# Editing a minibinder against a twin-arginine translocation pathway signal protein

The target is the twin-arginine translocation pathway signal protein from Rhodobacterales.

Target sequence: MPKDRVCATDTALPVTRRAALTGAAALAASLPPASSVMAGASEDPILPLYREWVQARKDWYALADLPGNEDWDSPETIEAQDREDRAFWALCDLTPCSMEGVAALAHVLWVLDGPSVVPTHPEYADQCAWPENRLLAAIWRAGSGQTGLPGAA

Starting binder: NEGLTLFERVSRLYRAFRAARAGRPGDADDDDAIDAVLSQPKPEAFELFRKVVKHNPPPDGGPPPTPRQLGDLFLDFIDFLEAVAAAR

Predicted structure:
Amino acid sequence: MPKDRVCATDTALPVTRRAALTGAAALAASLPPASSVMAGASEDPILPLYREWVQARKDWYALADLPGNEDWDSPETIEAQDREDRAFWALCDLTPCSMEGVAALAHVLWVLDGPSVVPTHPEYADQCAWPENRLLAAIWRAGSGQTGLPGAA
Amino acid sequence: NEGLTLFERVSRLYRAFRAARAGRPGDADDDDAIDAVLSQPKPEAFELFRKVVKHNPPPDGGPPPTPRQLGDLFLDFIDFLEAVAAAR
């Protein structure tokens, strides 16, 4: 049997049982996944936590090089770390119910275990070619409908 | 110049740092890796460090560090690398 049991019961995908697999790898770059709030349903609970995780990291980075914050112990820095940590552990307890939620978790995992250098570093392209990073980027592309790599935006 | 990635070379530096904190001799003589870490803005080097720590758990086990502990550990690691670089 196809994987209907995974896609048909709990996802916010289009109501057809096979929509998530439409547009196989050859079309992934050109076909966004179904954007996925079903009529009358609430948003995937992954997504507000993911947005908080993103915002907390952005807030931390804005503080990290400020003069006087060299020990990373300002109340604002600690608060941003706490928000990131709470969002992260909450995300770990959830299963996504939308392709956007799948892409969100793939992005979180890319940050945690993807390439270990920034995109401008000479080793970045080689690390993106590691099999585990290629697989994770493919999951992110399928879930987000975007091309390229997580974190490019 | 063994073809090791920056990640593997910084992992070796981290294990030397951990050994030094435990009072054991360690060899931290990879000058190019030290310079690569120290030439980055600290937040970027910290992202590499997070992954290094995750993939190099302590031999005795124990819980992973909290985000605050990890930040403090990173800043100590930078001080260690600066001391090694100054001694060159």

All structures here are predicted, and every change in binding is a computational model's judgment of them, not a measurement.

## The first helix and its neighbors

What does Phe7Leu do in the binder's first helix, where Phe7 rests against the target's Ser116? Predicted binding is about the same, so the starting design remains the running best. Leu7 only grazes Ser116, which suggests that an aromatic ring is not essential here.

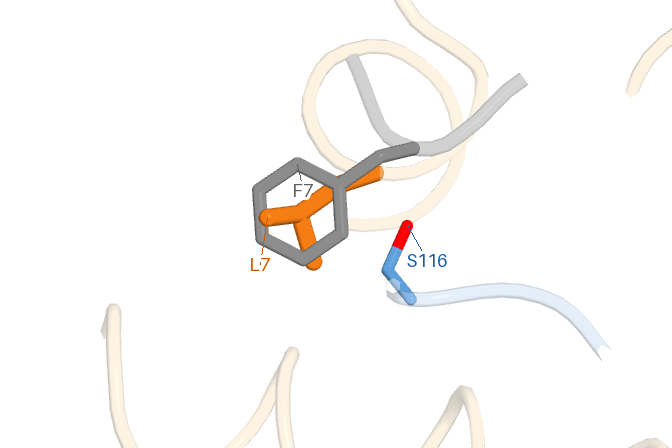
Phe7Leu beside the target's Ser116, with the old side chain in gray, the new one in orange and target residues in blue. Each close-up shows one of several predicted models, with close polar atoms joined by dashes; some don't hold up in repeat predictions, and the text doesn't count them.

Can a small polar residue take that same place against Ser116, as in Phe7Ser? This variant is a poorer predicted binder and is dropped. Ser7 hardly reaches the target's Asp113 and Ser116, the binder shifts, and its Leu6 loses the target's His121 and Glu123. Since leucine is tolerated, hydrophobic bulk at position 7 may help seat the helix.

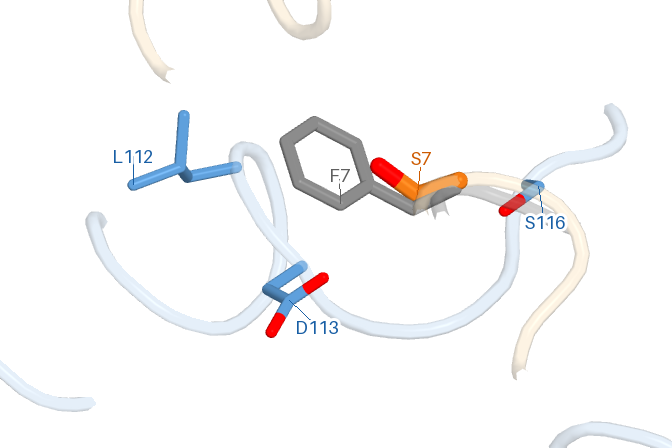
Phe7Ser near the target's Leu112, Asp113 and Ser116, with the old binder laid onto the new pose.

What about Glu47Arg, Phe74Tyr and Leu75Ala together? Glu47 forms a salt bridge with the target's Arg57 and a hydrogen bond with its Tyr61. Phe74 and Leu75 lie against the target's Trp72, and Leu75 also meets its Asp71. The result is a far poorer predicted binder, with no reliable placement on the target. Repulsion between arginines is plausible, though any of the edits could contribute.

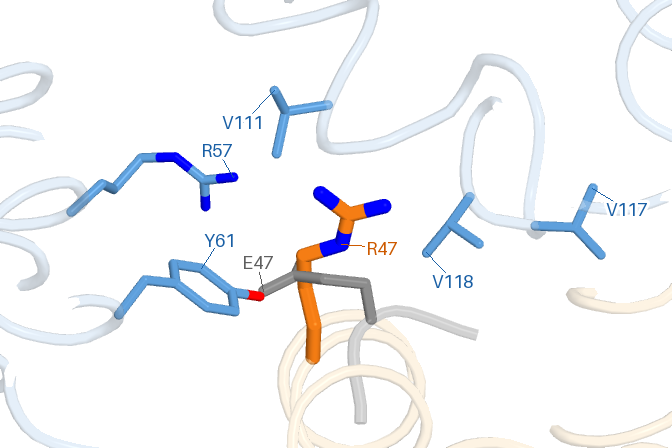
Glu47Arg with the target's Arg57, Tyr61 and nearby valines.

How does the design respond to Leu6Phe, Phe7Asn and Phe46Gln? Leu6 touches the target's His121 and makes a backbone hydrogen bond to its Glu123, while Phe7 meets its Ser116 and Phe46 its Trp60 and Trp72. A far poorer predicted binder emerges, and its position is uncertain. Trading two phenyl rings for polar amides may remove needed hydrophobic packing.

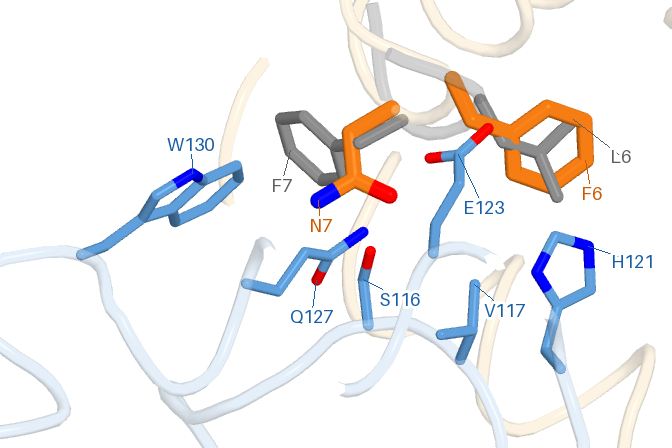
Leu6Phe and Phe7Asn, laid onto the earlier pose, near the target's Ser116, His121 and Glu123.

What follows from Phe7Met, Lys42Gln and Leu48Val? Phe7 and Leu48 both contact the target's Ser116, and Lys42 lies along its Trp72. This step gives a poorer predicted binder. Each new side chain keeps its partner, but among other changes the binder's Leu6 leaves the target's His121 and Glu123. The cost may therefore arise away from the edited sites.

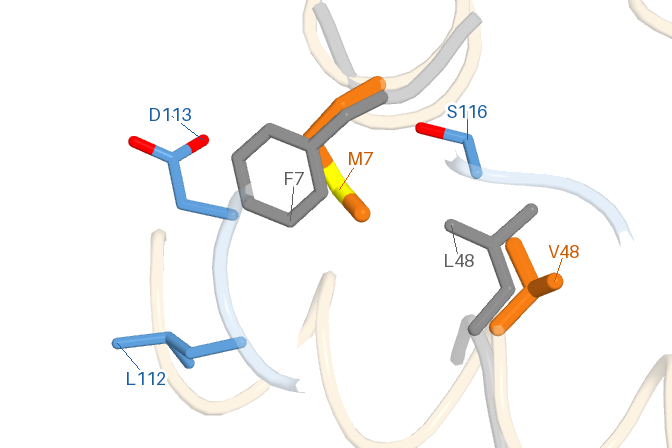
Phe7Met and Leu48Val near the target's Leu112, Asp113 and Ser116, with the old binder laid onto the new pose.

And if Leu6Tyr and Phe7Gln come with Glu47Gln? The old first-helix pair touches the target's His121, Glu123 and Ser116, while Glu47 engages its Arg57 and Tyr61. The variant is a poorer predicted binder. In a shifted pose, Tyr6 just brushes the target's Ser116 and Gln7 hydrogen-bonds to its Leu112 backbone. Gln47 rests on the target's Trp60 and Tyr61, but a neutral amide cannot form the salt bridge, which may explain part of the loss.

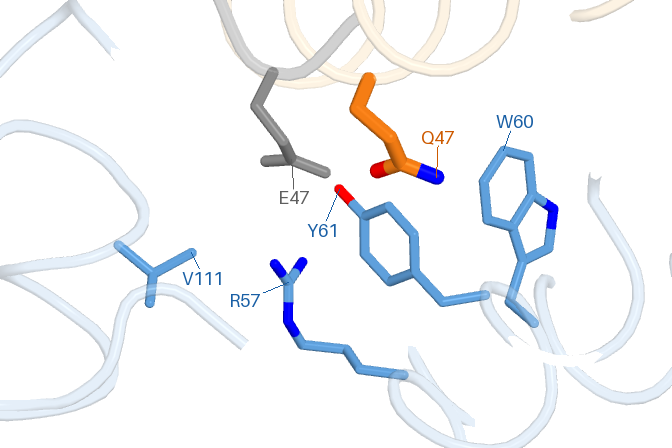
Glu47Gln among the target's Arg57, Trp60, Tyr61 and Val111.

Where do Leu6Pro, Arg68Met and Phe74Asp lead? Leu6 sits at the target's His121 and Glu123, Arg68 at its Ile78, and Phe74 at its Trp72. They make a far poorer predicted binder that cannot be placed with confidence. Proline may disturb the first helix, and aspartate probably suits a tryptophan's surface badly.

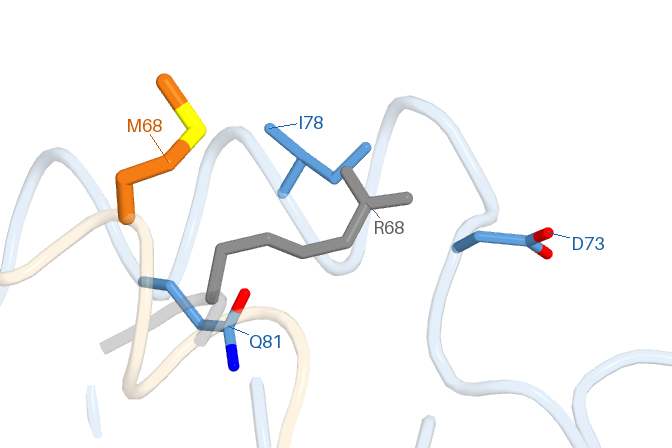
Arg68Met, laid onto the earlier pose, near the target's Asp73, Ile78 and Gln81.

## The third helix and the loop before it

What does Lys51Arg change? In the running best, still the starting design, Lys51 hydrogen-bonds to the target's backbone at Val111 and Pro115. The arginine version is a poorer predicted binder. It adds bonds to the target's backbone at Leu112 and Gly114, yet the binder's Leu6 and Phe7 lose their contacts. The larger group may gain locally at the first helix's expense.

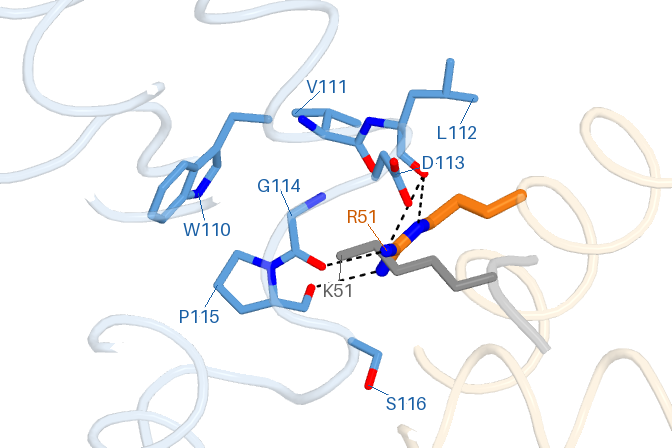
Lys51Arg beside the target's stretch from Trp110 to Ser116.

How do Pro41Asp, Glu47Ser and Leu48Gln fare? Pro41, in a loop, has no steady partner, whereas Glu47 holds the target's Arg57 and Tyr61 and Leu48 touches its Ser116. Together they yield a far poorer predicted binder with no dependable pose. Losing the glutamate's salt bridge is one possible cause, though the step does not isolate it.

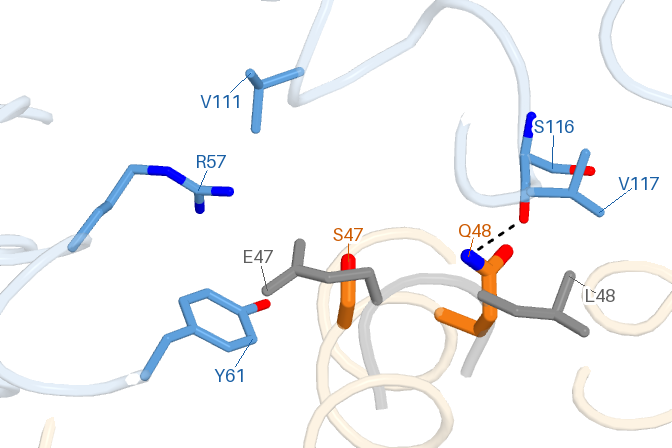
Glu47Ser and Leu48Gln with the target's Arg57, Tyr61 and Ser116.

Does length matter in Glu44Asp, where the glutamate leans on the target's Val118? The variant is much the same as a predicted binder, and the running best stays. Asp44 still reaches Val118, so either acid seems to serve.

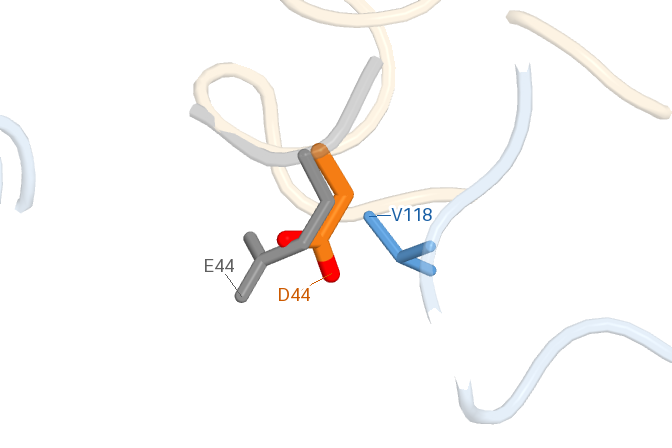
Glu44Asp next to the target's Val118.

What comes of Pro41Lys, Glu47Gln and Leu75Val? Pro41 makes no lasting contact, Glu47 pairs with the target's Arg57 and Tyr61, and Leu75 covers its Asp71 and Trp72. This is a far poorer predicted binder, and its pose is unresolved. Every variant lacking Glu47 has lost ground, which hints that its charge matters, although other edits always accompany it.

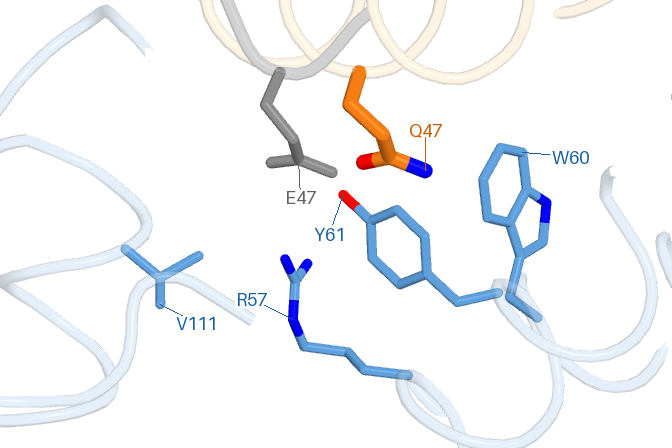
Glu47Gln near the target's Arg57, Trp60 and Tyr61.

What if Pro41Arg alone replaces that unpartnered loop proline? The design is a better predicted binder and becomes the running best. Arg41 forms a salt bridge with the target's Asp65, while the binder's Thr5 slips off the target's Trp130. A long, positive side chain apparently makes use of an acid that proline could not pair with.

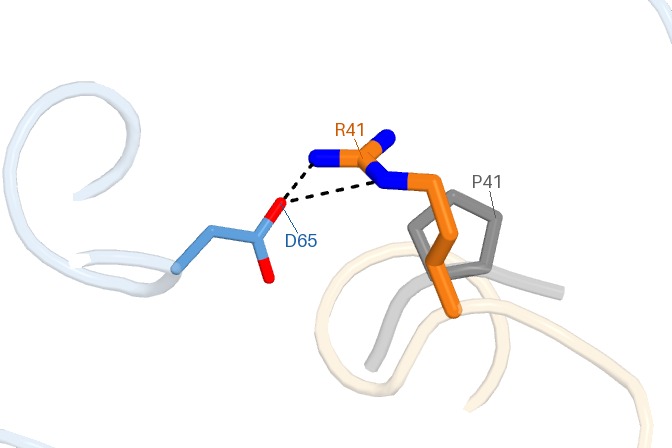
Pro41Arg with the target's Asp65.

## The first and fourth helices around the third

With Arg41 carried forward, what does Leu6Phe do where leucine meets the target's His121 and Glu123? It gives a poorer predicted binder and is set aside. Phe6 keeps those contacts, and the binder's His55 gains a hydrogen bond to the target's Asp113, so the contacts do not explain the decline.

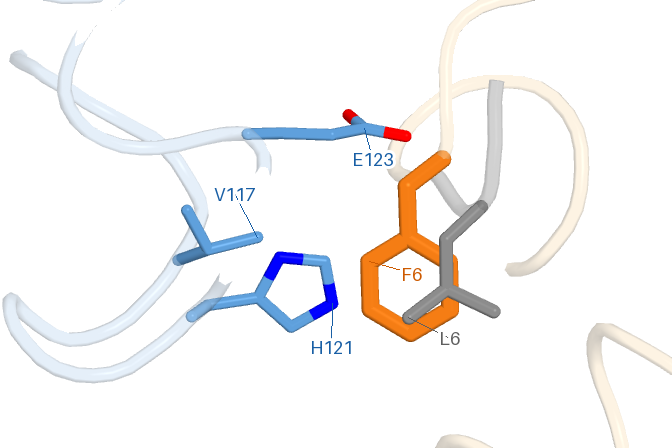
Leu6Phe beside the target's Val117, His121 and Glu123.

How about Pro43Phe, Leu48Ile and Pro67Ala? Pro43 nestles against the target's Tyr61, Ala64 and Asp65, Leu48 against its Ser116, and Pro67, in the fourth helix, against its Gln81 and Asp85. The combination is a poorer predicted binder. Phe43 now meets the target's Trp60 and Tyr61, Ile48 moves to its Val117, and Ala67 keeps its Gln81 while making a backbone hydrogen bond to its Asp85. A bulky ring may fit position 43 less well than compact proline.

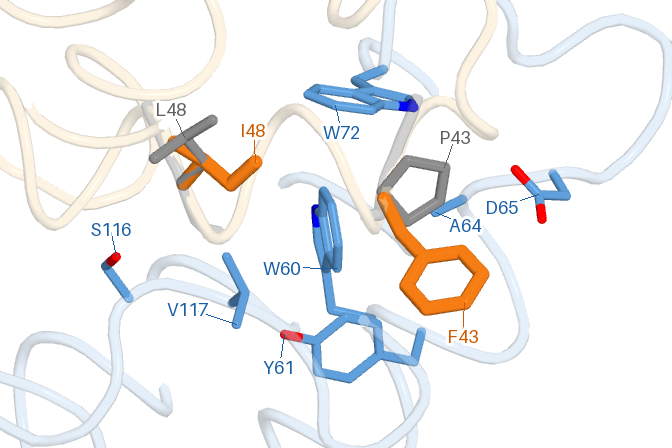
Pro43Phe and Leu48Ile with the target's Trp60, Tyr61, Ala64, Asp65, Ser116 and Val117.

What happens when Leu6Phe, Phe7Leu and Pro67Leu are combined? Leu6 contacts the target's His121 and Glu123, Phe7 its Ser116, and Pro67 its Gln81 and Asp85. Out comes a far better predicted binder, and all three edits join the running best. Those partners remain, while Phe6 adds the target's Val117 and Leu67 adds its Glu84 and a backbone hydrogen bond to its Asp85. The binder's Thr5 also regains the target's Trp130.

Leucine offers more reach than proline, plus a backbone NH, and the swapped residues at 6 and 7 may fit well as a pair. Alone, Leu6Phe costs predicted binding and Phe7Leu is neutral, but Pro67Leu is never isolated, so the credit belongs to the set.

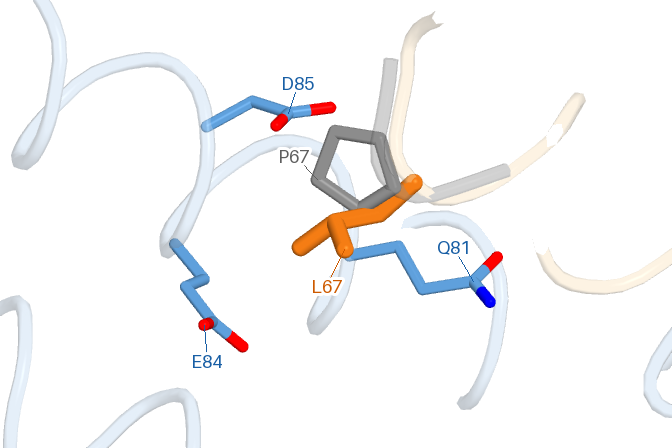
Pro67Leu with the target's Gln81, Glu84 and Asp85.

What is the effect of Thr5Ser, Glu44Arg and Arg68Phe, whose old residues touch the target's Trp130, Val118 and Ile78 respectively? The variant is a poorer predicted binder and is not kept. Arg44 and Phe68 retain their partners, and Arg44 adds a hydrogen bond to the target's Tyr61. However, the pose moves, Ser5 has no stable contact, and the binder's Phe6 loses its bond to the target's Glu123. A loosened first helix may be responsible.

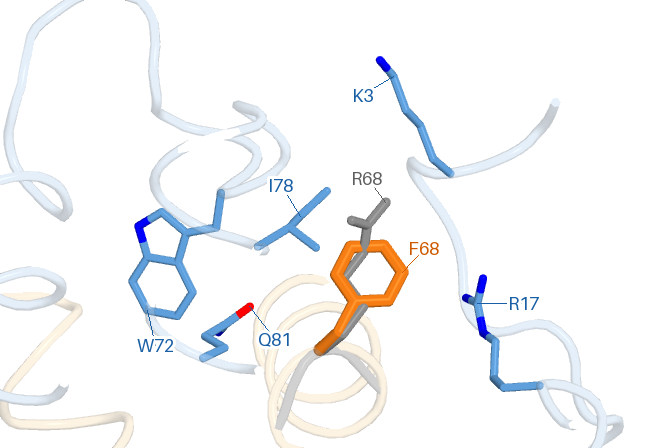
Arg68Phe near the target's Trp72, Ile78 and Gln81, with the old binder laid onto the new pose.

## The whole interface

The best design overall carries Leu6Phe, Phe7Leu, Pro41Arg and Pro67Leu, and is a far better predicted binder than the start.

Final binder: NEGLTFLERVSRLYRAFRAARAGRPGDADDDDAIDAVLSQRKPEAFELFRKVVKHNPPPDGGPPPTLRQLGDLFLDFIDFLEAVAAAR

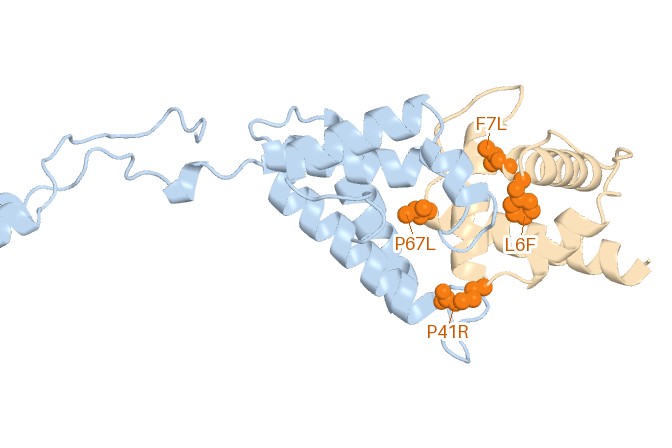
The final complex, with the target in pale blue, the binder in pale orange and side chains that differ from the start as orange spheres.

The predictions favor a binder that answers the target's charges: arginine at 41 for Asp65 and, on less direct evidence, glutamate at 47 for Arg57. Lysine is preferred to arginine at binder position 51, while either acid serves at 44. The binder's Phe46, Phe74 and Leu75 supply hydrophobic cover for the target's Trp72, and compact Pro43 fits by its Tyr61, though these positions are edited only in combinations.

The largest predicted gain comes from the binder's Phe6, Leu7 and Leu67 together, facing the target's His121, Ser116 and Gln81 to Asp85 respectively. The predictions disfavor variants that put polar residues at 7, 46 or 74, remove the acid at 47, or pull the first helix away from the target's His121 and Glu123, even when new hydrogen bonds appear elsewhere.